Edits to a minibinder against a DUF6985 domain-containing protein

The target was a DUF6985 domain-containing protein from Nostocaceae.

Target sequence: MMESPRSYYDAEFGQIILEDNYWTLAQCAVLGDRRVRICVDFEQGQIGELSSLQREAIRQALALSPDVLHVTAPLVLQNYDVYRDMIGDESMPVLPNPIQVWDQVTFSYIYVEYDLDIATFKLIAGCDWDPEHGLEVRFRNGVADDADQIGETGR

Starting binder sequence: SEEEEYSEEEIREILEDPETAESFIRLYYAKRQAKGLSVPPSRERRRMLYRLLRRRSGEVSEEDYEEFLEFAQRFIRMRRRRKAR

Backbone model:
């Protein structure tokens, strides 16, 4: 291992490059018609050593179904609806079709943490209803199971 | 409303939990921003919440305090419904 590396080659995923403080894969996930970069984290002293659960999470992110946005929309809509209910702002429209929630979301990256108990990745995004705190969608075993503000979905 | 009404002391106890306070802060100040009101910088919002909870000496108008209490009631009821699953 070279001291202070800025990239390394992974036999499964190819070149992984340190960009903007994130170790970023050459491959992107596809979410609808958008490409989203995949970023991985490493335990200190373990840079370049993806765990088996991290590898599985990355495989799941790369294999997301073409209907992932449709299937996931209700979770994100629940978060939008909390804000609409609590803020009481009549300018926040009721969204009759859950897929419409994605019109208010700006994808940023997928994040894979290093200390996993289950294959997990998180979609990190901005959202119009809370631009300061953003949106995080947790996927476990390839299936979205929570949506909340960044840092709030847990493990 | 027809649901529980919490005393000021109960509200203070509930909102002193750090995770609950962070969730409250996000929604409370999002509402104030939506109404066009100024909000404190992000780093000061927890301190300002605690001053509201303690209701220091005229630092907060009676109208603002009543609005805060009404919002806190709605927030706590919303969280209890979601956790009761």
């Amino acid at each position: 291992m070279m001291e202070s590396p800025r990239s390394y080659y992974d036999a499964e995923f190819g070149q992984i490059i340190l960009e903007d403080n994130y170790w970023t894969l050459a491959q992107c996930a596809v979410l609808g018609d958008r490409r989203v970069r995949i970023c991985v984290d490493f335990e200190q002293g373990q840079i370049g050593e993806l765990s088996s659960l991290q590898r599985e999470a990355i495989r799941q992110a790369l294999a997301l179904s073409p209907d992932v946005l449709h299937v996931t929309a209700p979770l994100v809509l629940q978060n939008y609806d909390v804000y609409r209910d609590m803020i009481g702002d009549e300018s926040m429209p009721v969204l009759p079709n859950p897929i419409q929630v994605w019109d208010q979301v700006t994808f940023s990256y997928i994040y894979v943490e290093y200390d996993l108990d289950i294959a997990t990745f998180k979609l990190i995004a901005g959202c119009d209803w809370d631009p300061e705190h953003g949106l995080e969608v947790r996927f476990r075993n390839g299936v979205a199971d929570d949506a909340d503000q960044i840092g709030e979905t847990g493990r | 409303s027809e649901e529980e009404e919490y005393s000021e002391e109960e509200i203070r106890e509930i909102l002193e939990d750090p995770e609950t306070a962070e969730s409250f802060i996000r929604l409370y100040y999002a509402k104030r921003q939506a109404k066009g009101l100024s909000v404190p910088p992000s780093r000061e919002r927890r301190r300002m919440l605690y001053r509201l909870l303690r209701r220091r000496s005229g630092e907060v108008s009676e109208e603002d305090y009543e609005e805060f209490l009404e919002f806190a009631q709605r927030f706590i009821r919303m969280r209890r419904r979601r956790k009761a699953r």

All structures and effects on binding were computed, and none was tested by experiment.

Should the binder carry Ala84→Arg, its affinity was predicted to hold about steady. Neither alanine nor arginine at this helix 4 position kept a lasting contact with the target, so the added charge apparently had nothing to work on. The starting design remained the running best.

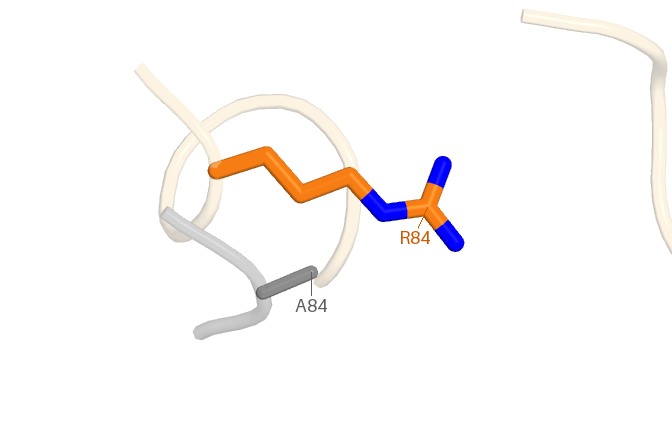
Ala84→Arg is shown with the old side chain gray and the new one orange, while target residues, blue in these close-ups, lie too far away to appear. The close-ups each come from a single predicted structure, whose polar contacts are dashed; a bond that most other predictions lack is treated as absent in the text.

If Ser42→Lys + Phe71→Tyr were made, binding was expected to be badly compromised. Ser42, in helix 3, had hydrogen-bonded to the target's Glu132, and Phe71, in helix 4, had rested against the target's Met86. The mutant could not be placed reliably on the target. A hydroxyl beside methionine may have been costly, but the two effects could not be separated.

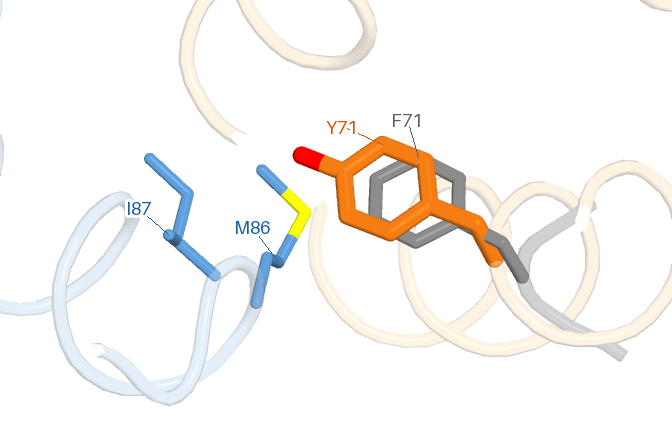
Phe71→Tyr is shown with the target's Met86 and Ile87.

The Arg74→Ile + Arg82→Trp mutant looked like a large step backward in predicted binding. In helix 4, Arg74 had lain against the target's Met86 and hydrogen-bonded to the backbone of its Asp85 and Met86, while Arg82 had touched the target's Val82. No dependable complex emerged. An isoleucine side chain cannot donate those hydrogen bonds, although the bulky tryptophan may also have hurt.

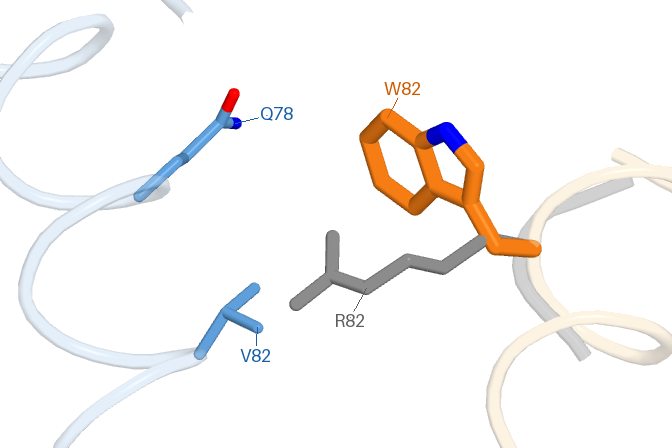
Arg82→Trp is overlaid on the earlier pose beside the target's Gln78 and Val82.

Swapped into the running best, Arg26→Phe + Lys31→Glu severely impaired modeled binding. In helix 2, Arg26 had nestled against the target's His133, Gln149 and Glu152, forming a salt bridge with the glutamate, and Lys31 had leaned on the target's Ile87. The mutant's position was uncertain. Removing positive charge near an acidic surface was a plausible cause, with neither edit individually to blame.

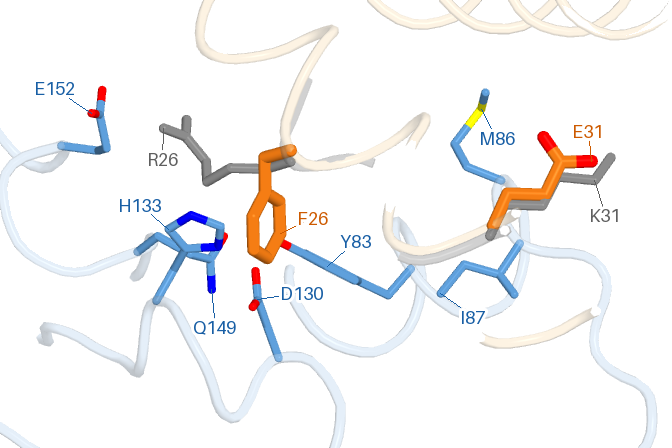
Arg26→Phe + Lys31→Glu is overlaid on the earlier pose with target residues including Ile87, His133, Gln149 and Glu152.

Should the binder carry Arg74→Met alone, its affinity was predicted to fall steeply. No convincing bound arrangement was found. Methionine is long and flexible enough to imitate arginine's packing, so the loss suggested that the hydrogen bonds to the target's backbone, or the charge behind them, mattered most.

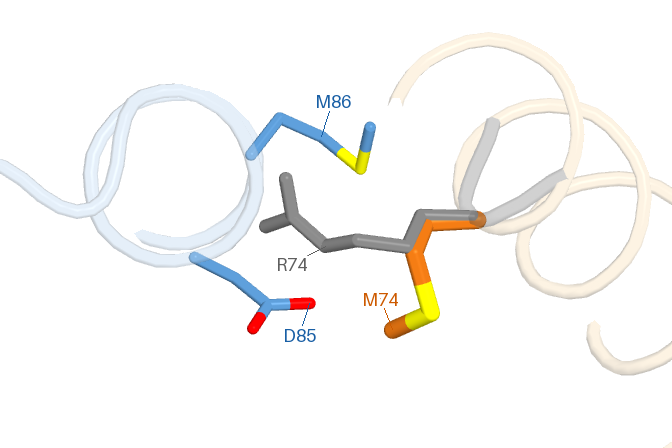
Arg74→Met is overlaid on the earlier pose beside the target's Asp85 and Met86.

If Ala34→Ile + Phe71→Leu were made, binding was expected to suffer greatly. Ala34, in helix 2, had only grazed the target's Ile87 and Asp89, and the mutant's contacts could not be trusted. Isoleucine might have crowded that edge, or leucine might have covered the target's Met86 less well than the ring had.

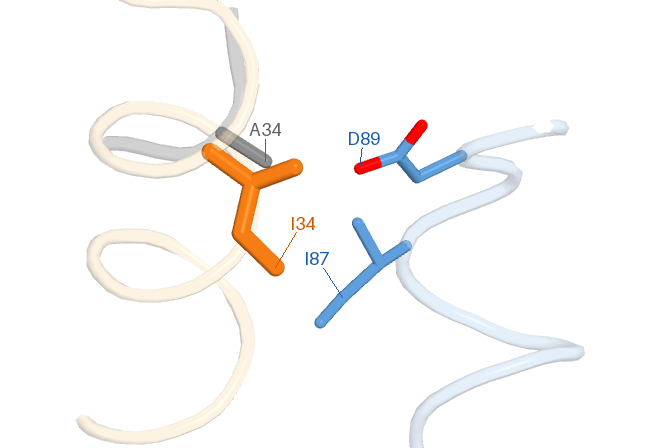
Ala34→Ile is overlaid on the earlier pose beside the target's Ile87 and Asp89.

Taken alone, Phe71→Leu also looked like a major setback in the predictions. It too lacked a reliable fit, so this edit was sufficient for the damage, leaving the effect of Ile34 unknown. Since leucine is also hydrophobic, the target's Met86 seemed to favor phenylalanine's size or flat aromatic face, a common partner for methionine sulfur.

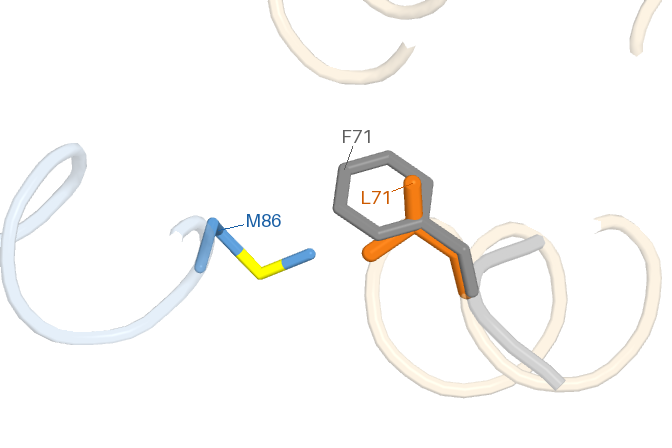
Phe71→Leu is overlaid on the earlier pose beside the target's Met86.

Swapped into the running best, Ser42→Thr impaired predicted binding. Threonine kept serine's hydrogen bond to the target's Glu132, so the contacts did not explain why its extra methyl group was unwelcome.

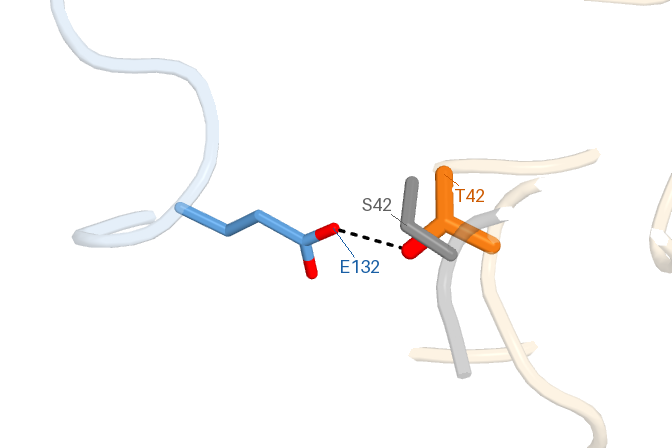
Ser42→Thr is shown with the target's Glu132.

Should the binder carry Lys31→Arg + Ser42→Glu, its affinity was expected to drop sharply. The mutant had no well-defined placement. Glutamate replaced a hydrogen-bond partner of the target's Glu132 with a like charge, making repulsion a likely factor, though arginine beside the target's Ile87 could have contributed.

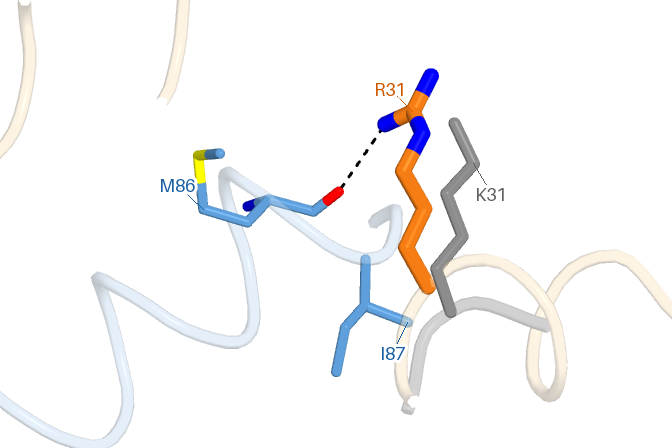
Lys31→Arg is shown with the target's Met86 and Ile87.

If Met78→Ile + Arg82→Tyr were made, binding was predicted to be heavily compromised. Both helix 4 residues had touched the target's Val82, and Met78 had also reached its Met86. The new contacts were unresolved. Stiffer side chains may have fitted this patch poorly, but neither edit was tested alone.

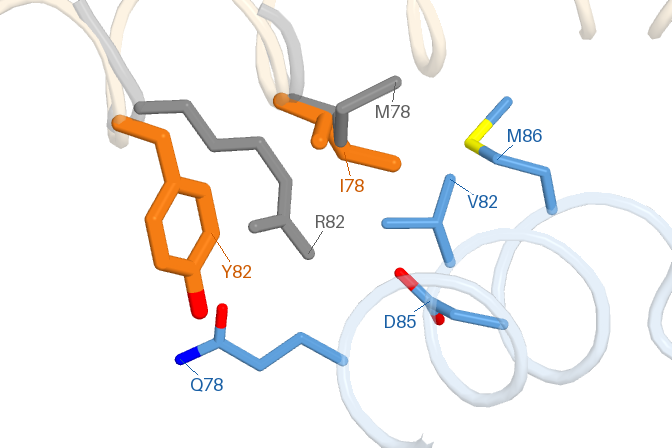
Met78→Ile + Arg82→Tyr is overlaid on the earlier pose with the target's Gln78, Val82, Asp85 and Met86.

The Arg74→Trp mutant honestly looked like a long step backward in computed binding. As with isoleucine and methionine there, no trustworthy complex resulted. A large ring apparently could not replace arginine's grip on the target's backbone. The starting design was still the running best.

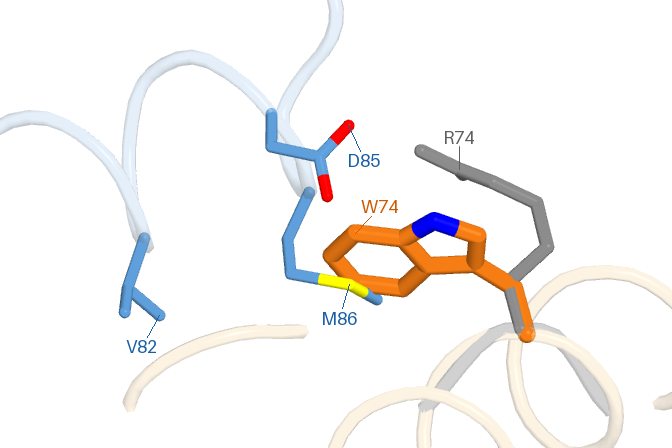
Arg74→Trp is overlaid on the earlier pose beside the target's Val82, Asp85 and Met86.

Swapped into the running best, Lys31→Met + Ser42→Arg boosted predicted binding, and both edits were carried forward. Met31 kept the contact with the target's Ile87, now with an uncharged side chain suited to that greasy neighbor. Arg42 lay along the target's Glu132 and formed a salt bridge where serine had offered a hydrogen bond. Either edit could have supplied the gain. Lysine at 42 had fared poorly, but only alongside Tyr71, so the value of charge alone stayed unsettled.

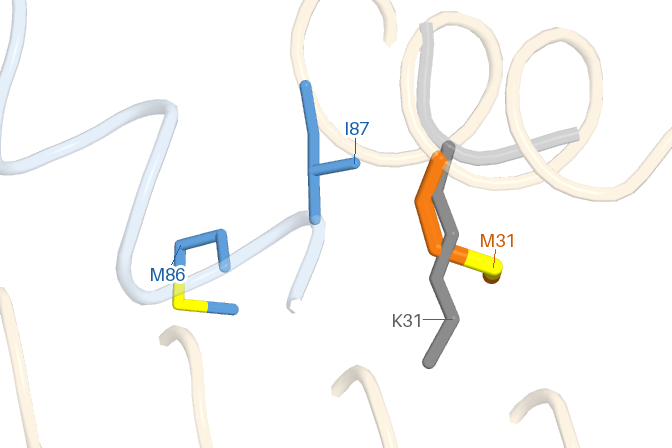
Lys31→Met is shown with the target's Met86 and Ile87.

Should the binder also carry Gln33→Arg, its affinity was predicted to rise, and this mutant became the running best. Glutamine at this helix 2 position had made no persistent contact, whereas arginine formed a salt bridge with the target's Glu132. Elsewhere, the binder's Arg81 gained a salt bridge to the target's Asp85. Better charge pairing at both sites plausibly accounted for the improvement.

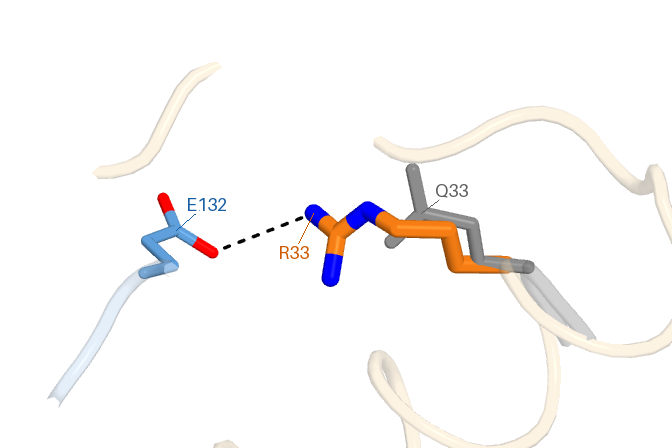
Gln33→Arg is shown with the target's Glu132.

If Ser23→Glu were added, binding was expected to improve, and the edit was kept. Neither residue at this helix 2 position steadily engaged the target, and the binder's Arg82 lost its contact with the target's Val82. The contacts therefore left the gain unexplained.

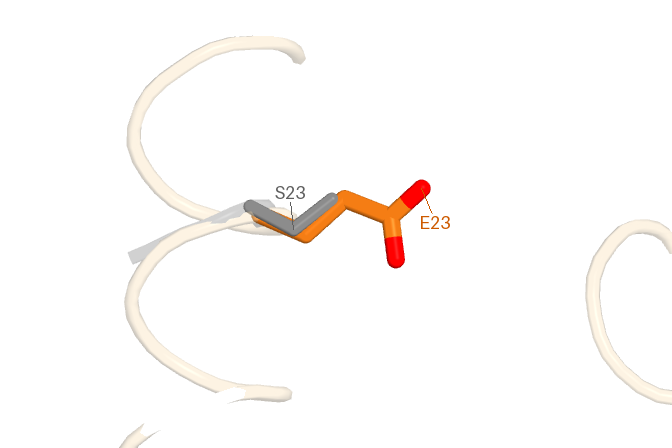
Ser23→Glu is shown with no target residue near enough to draw.

The Arg26→Lys mutant looked like a step backward in predicted affinity, so arginine stayed. Lysine still touched the target's His133 and Gln149, and it added packing on the target's Tyr83, a hydrogen bond to its Gln149 and a salt bridge to its Asp148. However, the bridge to the target's Glu152 disappeared, and the binder's Ala30 came away from the target's Ile87. The new contacts apparently did not repay those losses, even with the charge conserved.

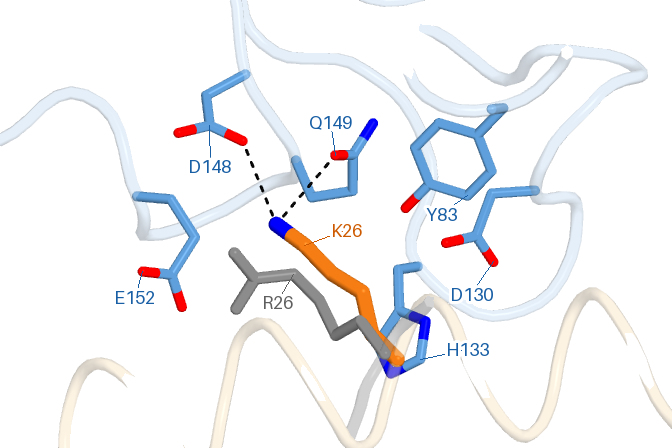
Arg26→Lys is shown with target residues including Tyr83, His133, Asp148, Gln149 and Glu152.

Swapped into the running best, Met78→Asn left modeled binding about the same and was not kept. Asparagine held on to the target's Met86 and traded contact with its Val82 for a hydrogen bond to its Asp85. Meanwhile, the binder's Arg82 regained the target's Val82, and the binder's Ala30 lost the target's Ile87. These changes may have roughly canceled.

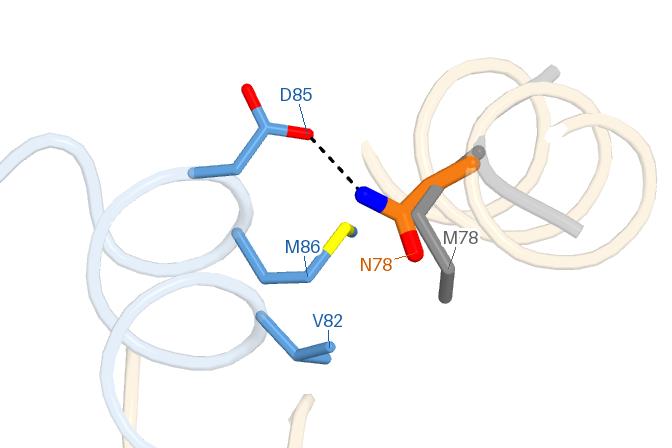
Met78→Asn is shown with the target's Val82, Asp85 and Met86.

The best design overall carried Ser23→Glu + Lys31→Met + Gln33→Arg + Ser42→Arg. It was predicted to bind far better than the start, with a confidently modeled interface.

Final binder sequence: SEEEEYSEEEIREILEDPETAEEFIRLYYAMRRAKGLSVPPRRERRRMLYRLLRRRSGEVSEEDYEEFLEFAQRFIRMRRRRKAR

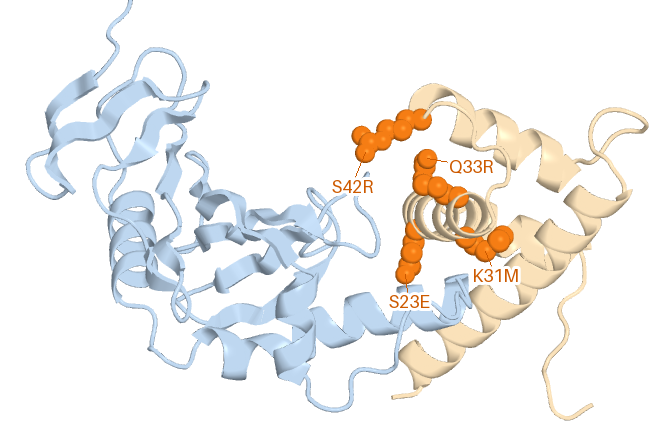
The whole final complex is shown with the target pale blue, the binder pale orange and the side chains that differ from the start as orange spheres.

The predictions favored a binder that covered the target's hydrophobic helical patch of Val82, Tyr83, Met86 and Ile87. The binder's Leu27, Ala30 and Met31 did so from helix 2, and Phe71 and Met78 from helix 4. Position 71 did best with phenylalanine, whereas position 78 tolerated an asparagine that found a hydrogen bond.

Around that patch, the predictions favored arginines on the binder: at 74 for the backbone of the target's Asp85 and Met86, at 26 for its Glu152, at 81 for its Asp85, and at 33, 42 and 45 for its loop residue Glu132. They also favored glutamate at binder position 23, for no evident reason. They argued against hydrophobic replacements at 74, leucine at 71, and even the conservative choices of lysine at 26 and threonine at 42. Acidic residues at 31 or 42 also looked best avoided, although that evidence came only from paired edits.